# Mutating a minibinder against ribosomal protein eS19A

The target is small ribosomal subunit protein eS19A from Drosophila melanogaster.

Target sequence: PGVTVKDIDQHAVTKAVAVFLKKTGKLKVPDQMDIVKTAKFKELAPYDPDWFYVRCASILRHLYHRSPAGVGSITKIYGGRKRNGVHPSHFCRAADGAARKALQALEHARLVEKHPDGGRKLSSIGQRDLDRIANQIVFKQRDAAKQTGPIVISK

Starting binder: SYEEELQEIKEIMIEDIEFSAEDYEGEMAELLKKAVEILEKMDPDLLDENKELIEKFMILQQMSEYFLIYYGKIPIDPLREIQNKLLEIVEENQ

Modelled complex:
């Protein structure tokens, strides 16, 4: 029987997917993803572009939770909107730039595709990759439980 | 129009915050739900006037899972500080 992403600690899934995305080189990380440069935030974490991989992984995880049921357009934020030659807005970049860039990178990697009803959905490749990663996490957790549970004394 | 564009951007930000709130419980989830309420009260002019502050909030909340995974903590205090400034702005314009 298959293990779904829903049966696992969701932040562990995000971490594993982020590591997978970084390791495989499937994503093109935008040069501008190190744009948070306020003095208030530097003390909280070292400067690290790896947060883009975490953001992409989180998006994949959320789409996975919606994907098997034929998810509609409840996540409008992840759909493209075509404009009739409207000027680029600084505020538009500020409000959705990271999410939009993450979705574009995921589409380029073929892990996400446009949904017929608008928005985005997980591709078949994305579904398969997340299923695989979830299985790996469950097997690792079961093996760790065996190591911390009753210890079989070797003879 | 620009006003329609700002209204759409507001809807996008609210959905993104709600997306993030699904990942948390307790204080962070409450903070994000309050942020939705604050943004809902902002008309396009207030959004535009305060776009730098709102951008900082959005980026920081978007980075919060990274902080949790790699540093074991969520940046609640900086988020709350920005949220309090936004709340003051909304209350002054009622």

All structures and outcomes here are computed predictions, with no experimental measurement behind them.

## Trial 1: M63R, L68K

In the binder's third helix, Met63 rests against target Trp51 and Leu68 against target His11. The calculation favors the pair, which becomes the running best. Both contacts survive, and Arg63 also reaches target Ile35. Arginine and lysine may work because their long stems can pack while their charged tips stay hydrated, though neither mutation is tested alone.

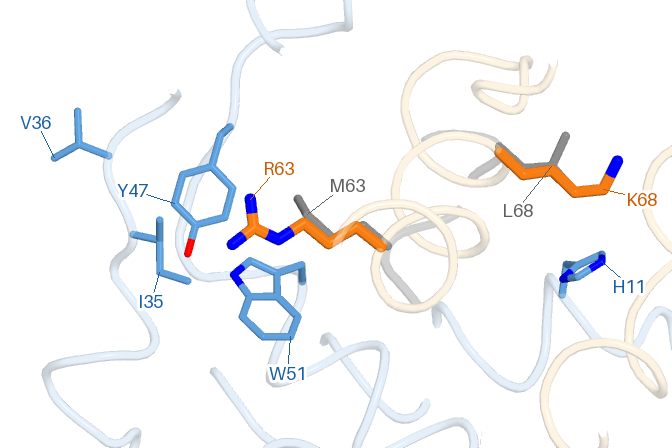
M63R and L68K, with old side chains in gray, new ones in orange, and target residues including His11, Ile35 and Trp51 in blue. Here and below, any dashes link polar atoms that lie close in one sampled model; only those that persist from model to model count as bonds in the text.

## Trial 2: E8D, R63Y, I69E

Binder Glu8 grazes target Arg81 and Lys82, Arg63 lies against target Ile35 and Trp51, and Ile69 against target Thr14 and Lys15. This set is strongly disfavored, and no reliable binding pose emerges. Putting a charge where isoleucine packs, or a rigid ring in place of flexible arginine, could be responsible.

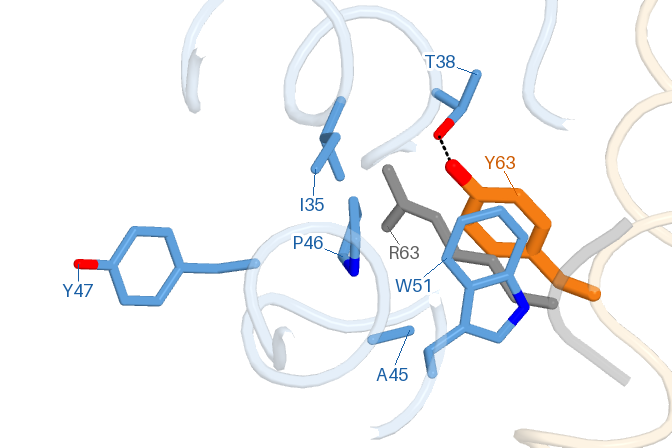
R63Y among target Ile35, Pro46, Tyr47 and Trp51.

## Trial 3: I9M, Y66W, E81N

Binder Ile9 touches target Phe91, and Glu81 pairs with target Lys40. Binder Tyr66 hydrogen-bonds to target Asp48 and sits against Asp50, Trp51 and Val54. The calculation has no real preference, so the running best stays. Met9 spreads onto target Pro88, Cys92 and Asp96, Trp66 keeps the packing without the hydrogen bond, and Asn81 loses the salt bridge. Added packing may offset the lost polar contacts.

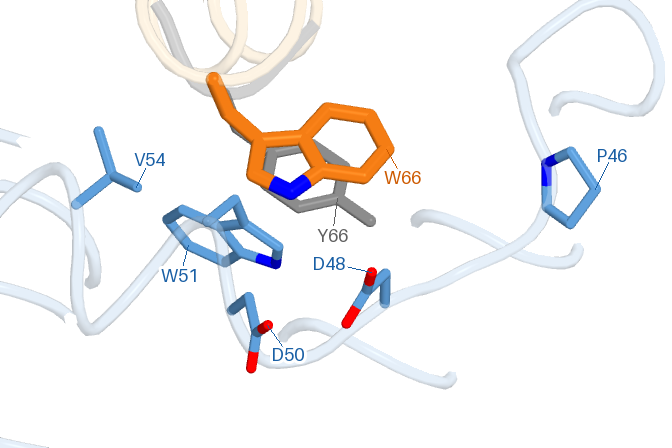
Y66W beside target Asp48, Asp50, Trp51 and Val54.

## Trial 4: K68F, I69E

These binder neighbors cover one target helix, Lys68 at its His11 and Ile69 at its Thr14 and Lys15. The double mutation is heavily disfavored and cannot be placed with confidence. I69E is shared with trial 2, which casts suspicion on it without isolating it.

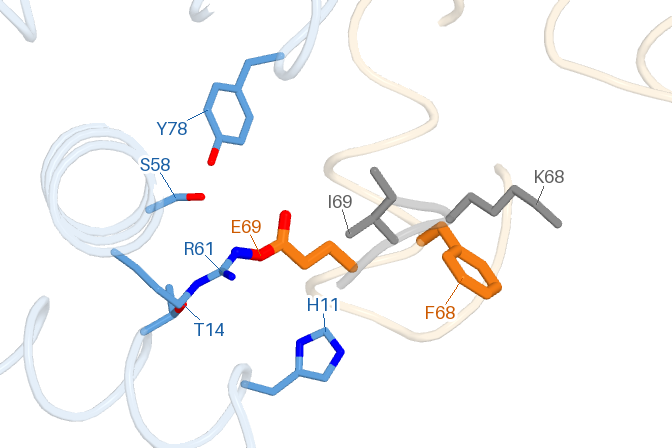
I69E and K68F near target His11, Thr14 and Arg61, with the old binder overlaid on the new pose.

## Trial 5: I12V, S20D, Y24F, D77E

Binder Ile12 leans on target Ile77, and Ser20 hydrogen-bonds to target Arg55. Binder Tyr24 and Asp77 have no lasting target contact. The set is neither favored nor disfavored, and is dropped. Asp20 forms a salt bridge with target Arg55 and Phe24 meets target His11, but the shorter Val12 leaves target Ile77, and binder Glu22 and Asp23 each lose a hydrogen bond. The gains and losses plausibly cancel.

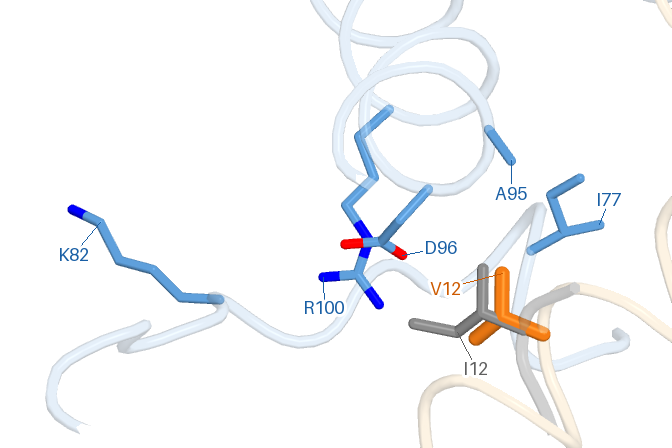
I12V with target Ile77, Asp96 and Arg100.

## Trial 6: Y2H, F19H, Y70T

Binder Phe19 nestles among target Arg55, Ser58, Ile59 and His62, while Tyr2 touches target His90 and Tyr70 target Lys15. The calculation disfavors this variant by a wide margin. The binder shifts, with His19 moving to target Arg66 and Ile77, His2 only brushing target Ser89, and Thr70 losing contact. A smaller, more polar ring probably fills the phenylalanine's site poorly, although the lost tyrosines may matter too.

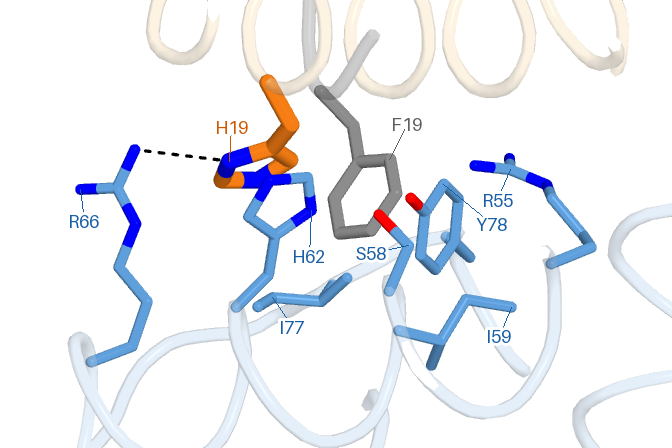
F19H with target Arg55, Ile59, His62, Arg66 and Ile77.

## Trial 7: Y66R, I69T

Binder Tyr66 bonds to target Asp48 and covers Asp50, Trp51 and Val54, while binder Ile69 covers target Thr14 and Lys15. Replacing both is strongly disfavored, leaving no trustworthy pose. Arginine might seem suited to the nearby aspartates, but charge matching apparently cannot make up for removing an aromatic ring and a hydrophobic side chain together.

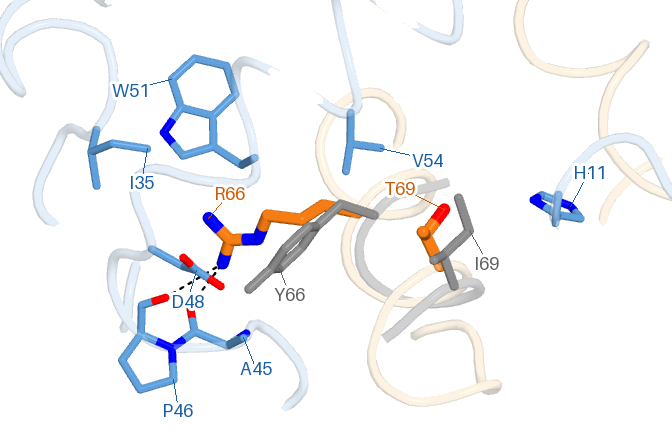
Y66R and I69T near target His11, Asp48, Trp51 and Val54.

## Trial 8: I12V, S20D, Y24F, E55A

Three mutations from trial 5 return, now with E55A and without D77E. Binder Ile12, Ser20 and Glu55 contact target Ile77, Arg55 and Cys92 respectively, and Tyr24 has no steady partner. The calculation slightly favors this version, and all four mutations enter the running best.

Asp20 again pairs with target Arg55, and Phe24 meets target His11. This time Val12 holds target Ile77 and adds Asp96, while Ala55 skims target Ile35 and Ala94. Alanine may suit that nonpolar spot better than glutamate, but the margin is small.

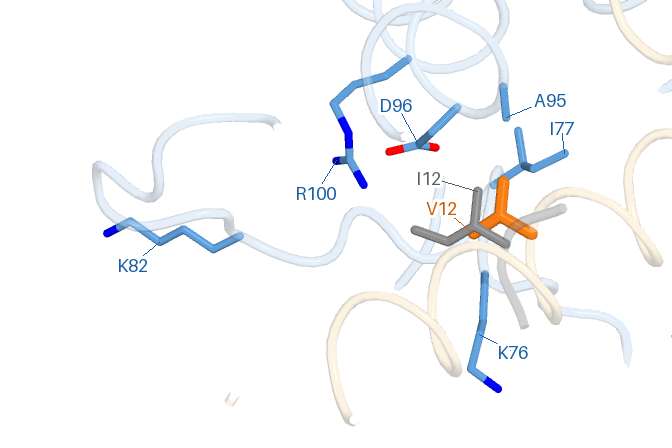
I12V beside target Ile77, Ala95 and Asp96.

## Trial 9: E15Q, K56V

Binder Glu15 hydrogen-bonds to the backbone of target Lys76 and Ile77, and Lys56 lies on target Phe41. The result is essentially a tie, and neither mutation is kept. Gln15 bonds to the target backbone at Lys76, Tyr78 and Gly79, and Val56 still touches target Phe41. Neither contact seems to require a charge.

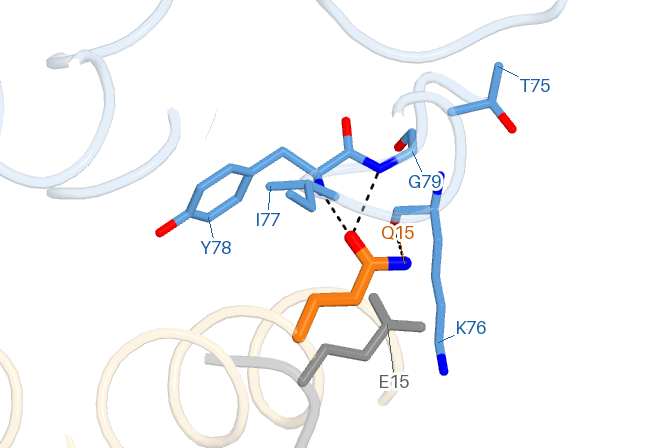
E15Q along target Lys76, Ile77, Tyr78 and Gly79.

## Trial 10: E8D, D16M, M58V, Y70V

Binder Glu8 pairs with target Arg83, and Asp16 with target Arg55 while also touching Ile77. Binder Met58 grazes target Ala95, and Tyr70 rests on target Lys15. The combination is disfavored by the calculation. Asp8 bridges to both target Arg81 and Arg83, and Val58 stays marginal, but Met16 keeps only the packing and Val70 loses contact. Removing a partner of target Arg55 and uncovering target Lys15 are the likeliest costs.

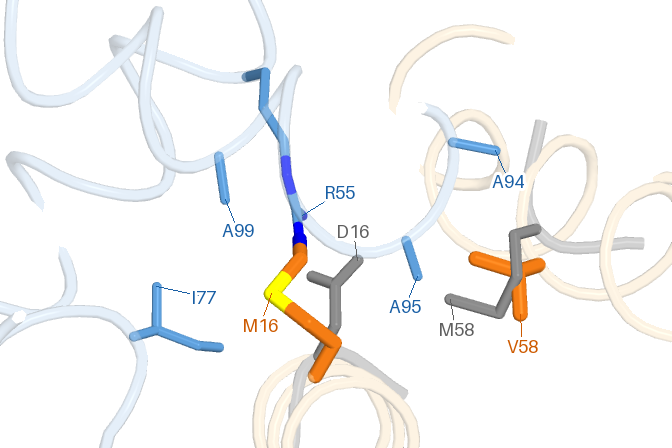
D16M and M58V with target Arg55, Ile77, Ala94 and Ala95.

## Trial 11: E15H, Q62L, E65Y, K68N

Binder Glu65 hydrogen-bonds to target His11, Thr14 and Ser58 and forms a salt bridge with Arg61. Binder Glu15 holds the target backbone at Lys76 and Ile77, Gln62 lightly touches target Arg55, Ala95 and Ala98, and Lys68 meets target His11. The calculation strongly disfavors the set.

Leu62 gains packing against target Ile35, Pro46, Trp51 and Ala98, but Tyr65 retains only target Val54 and Ser58. His15 stays on target Ile77, Asn68 nearly disengages, and binder Asp16 loses its salt bridge. The dismantled polar network probably outweighs the new hydrophobic contact.

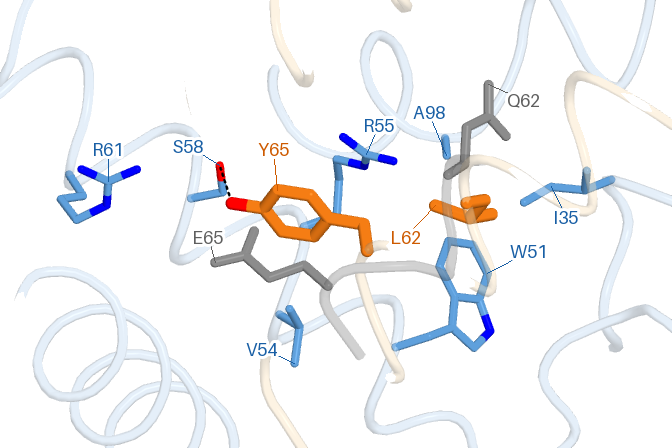
E65Y and Q62L among target Trp51, Val54, Ser58 and Arg61.

## Trial 12: K56V, L60W, I69N

Binder Lys56 and Leu60 both lie on target Phe41, and Ile69 on target Thr14 and Lys15. This variant is disfavored. Val56 keeps its partner, Trp60 moves to target Leu44, and Asn69 hydrogen-bonds to target His11 and Lys15. The pose also shifts, pulling binder Ile9 and Val12 off their partners. Since K56V is tolerated in trial 9, bulk at 60 or polarity at 69 is the more likely cause.

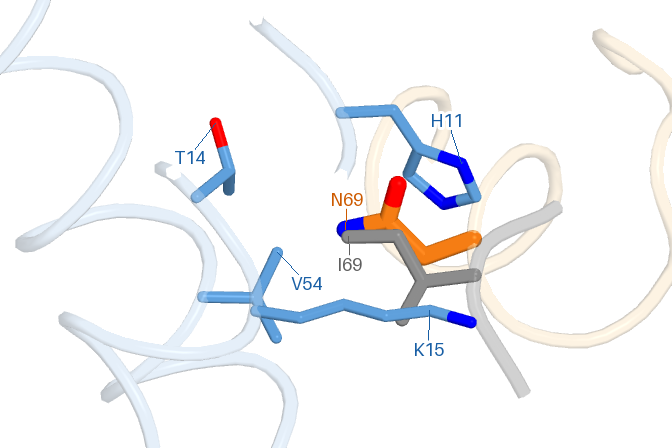
I69N beside target His11, Thr14 and Lys15.

## Trial 13: E18K, A21I, I74P

Binder Glu18 and Ala21 sit in the first helix and Ile74 in a loop, all without steady target contact. The calculation favors the trio, and it joins the running best. The new residues also stay off the target. Elsewhere, binder Glu52 gains a salt bridge to target Lys40 and Asp16 a backbone hydrogen bond to target Arg55, while Glu15 releases target Lys76. Proline might stiffen the loop, but direct contacts do not explain the gain.

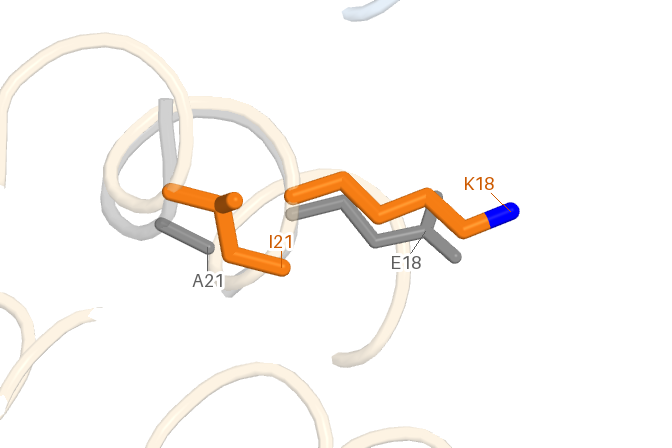
E18K and A21I, with no target residue near enough to draw.

## Trial 14: I9Q, M58Y

Binder Ile9 sits against target Phe91 and Cys92, and Met58 against target Ala95. Neither version is clearly favored, so the running best stands. Gln9 keeps both partners and adds target Ser89 and Asp96, and Tyr58 adds target Cys92. Losses elsewhere, including binder Met13 leaving target Ala95, may balance these additions.

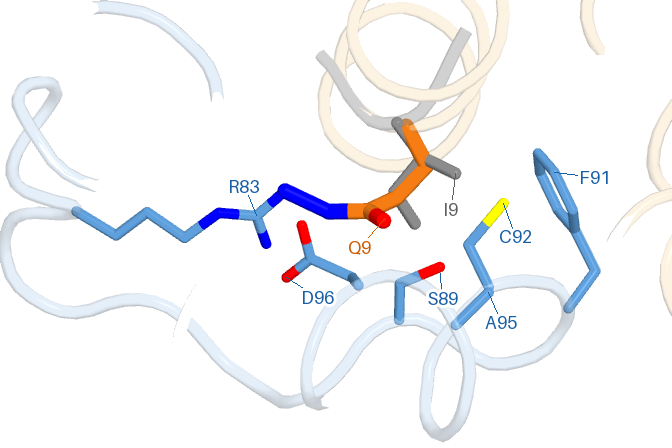
I9Q with target Ser89, Phe91, Cys92 and Asp96.

## Trial 15: L6F, E8Q

Binder Leu6 and Glu8 make only glancing contact with target Phe91 and Arg83 respectively. The calculation is indifferent, and the pair is set aside. Phe6 settles against target His87 and Phe91, and Gln8 makes a backbone hydrogen bond with target Arg83, but binder Val12 slips off target Ile77. Extra contact at this end seems to buy little.

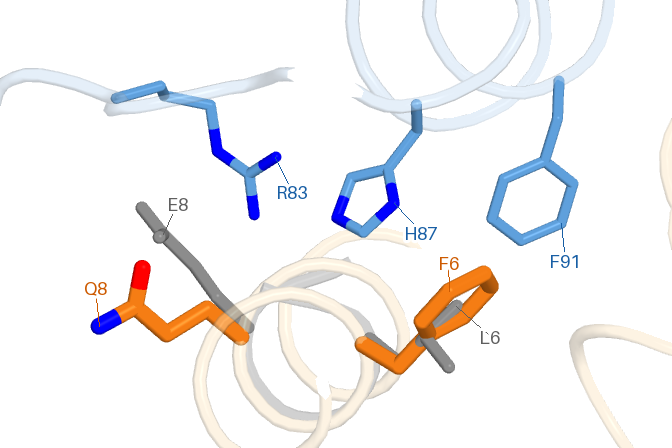
E8Q and L6F near target Arg83, His87 and Phe91.

## Trial 16: I9F, E15I

Binder Ile9 contacts target Phe91 and Cys92, and Glu15 now hydrogen-bonds to target Ser73. The variant comes out about level with the running best and is not adopted. Phe9 gives up target Phe91 but spans Arg83, His87, Pro88, Cys92 and Asp96, while Ile15 lies against target Ile74 and Ile77. Position 15 appears able to use either polar groups or hydrophobic side chains on this stretch of the target.

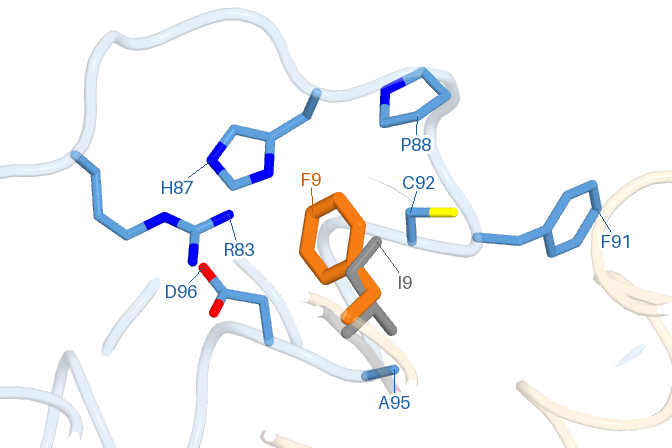
I9F among target Arg83, His87, Pro88, Phe91 and Cys92.

## Trial 17: L6D, E8W, I9F

Binder Leu6 skims target Phe91, Glu8 skims target Arg83, and Ile9 rests on target Phe91 and Cys92. The calculation neither favors nor disfavors the change, so nothing carries forward. Asp6 bonds to target Ser89, Trp8 covers target Ile77, Tyr78, Arg81 and Lys82, and Phe9 adds target Lys82 and Asp96. Binder Val12 and Phe24 lose their packing, so the larger rings may merely trade one contact for another.

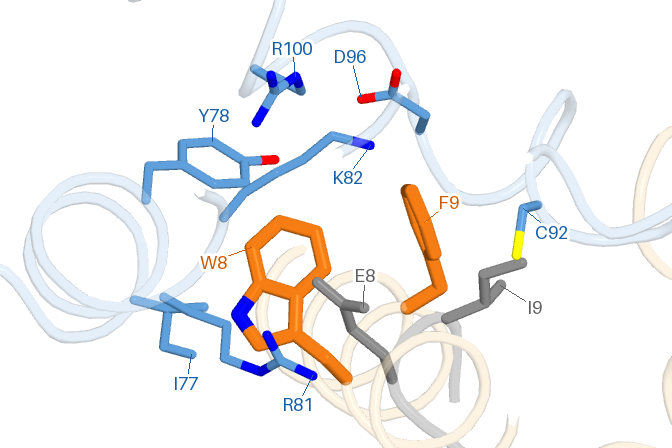
I9F and E8W with target Ile77, Tyr78, Arg81, Lys82 and Cys92.

## Trial 18: F19W, I69N

Binder Phe19 is surrounded by target Arg55, Ser58, Ile59, His62 and Ile74, and Ile69 lies on target Thr14 and Lys15. The pair is sharply disfavored by the calculation. Trp19 reaches target Val71 but leaves Arg55 and Ser58, Asn69 makes only faint contact, and binder Asp23 loses contacts with target His11 and His62. Tryptophan may be too large for the site, but I69N also appears in the disfavored trial 12, so the blame cannot be assigned.

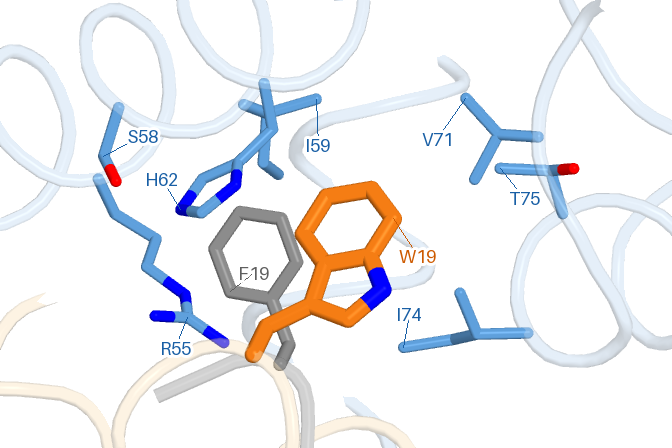
F19W among target Arg55, Ser58, Ile59, His62, Val71 and Ile74.

## The final design and what this target wants

The overall best is the design from trial 13, carrying I12V, E18K, S20D, A21I, Y24F, E55A, M63R, L68K and I74P. The calculation strongly favors it over the start and predicts its interface with confidence.

Final binder: SYEEELQEIKEVMIEDIKFDIEDFEGEMAELLKKAVEILEKMDPDLLDENKELIAKFMILQQRSEYFKIYYGKPPIDPLREIQNKLLEIVEENQ

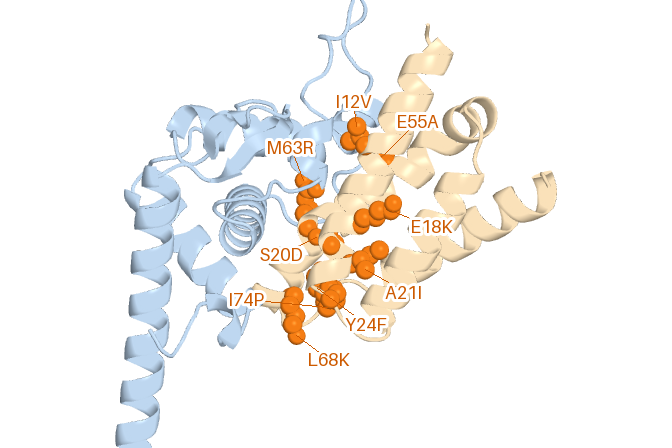
The final complex, with the target in pale blue, the binder in pale orange and side chains that differ from the start as orange spheres.

The predictions favor an interface carried by the binder's first and third helices, with acidic side chains facing the target's arginines. Binder Asp16 and Asp20 pair with target Arg55, Glu22 with target Arg66, and Asp23 and Glu65 with target Arg61. Glu65 also ties together target His11, Thr14 and Ser58.

Around those charges, they favor well-fitted packing: binder Phe19 by target Ile59 and His62, an aromatic ring at 66 against target Trp51 and Val54, Ile69 over target Thr14 and Lys15, and Tyr70 on that same lysine. Long basic side chains suit binder positions 63 and 68. Positions 6, 8, 9 and 15 accept varied chemistry, but added contact there brings no clear predicted gain.

The changes to avoid, according to the predictions, are polar or acidic residues at binder position 69, histidine or tryptophan at 19, arginine at 66, small residues at 70, and loss of the acids at 16 and 65. Each is tried only alongside other mutations, so these warnings are inferences, with the most repeated evidence at position 69.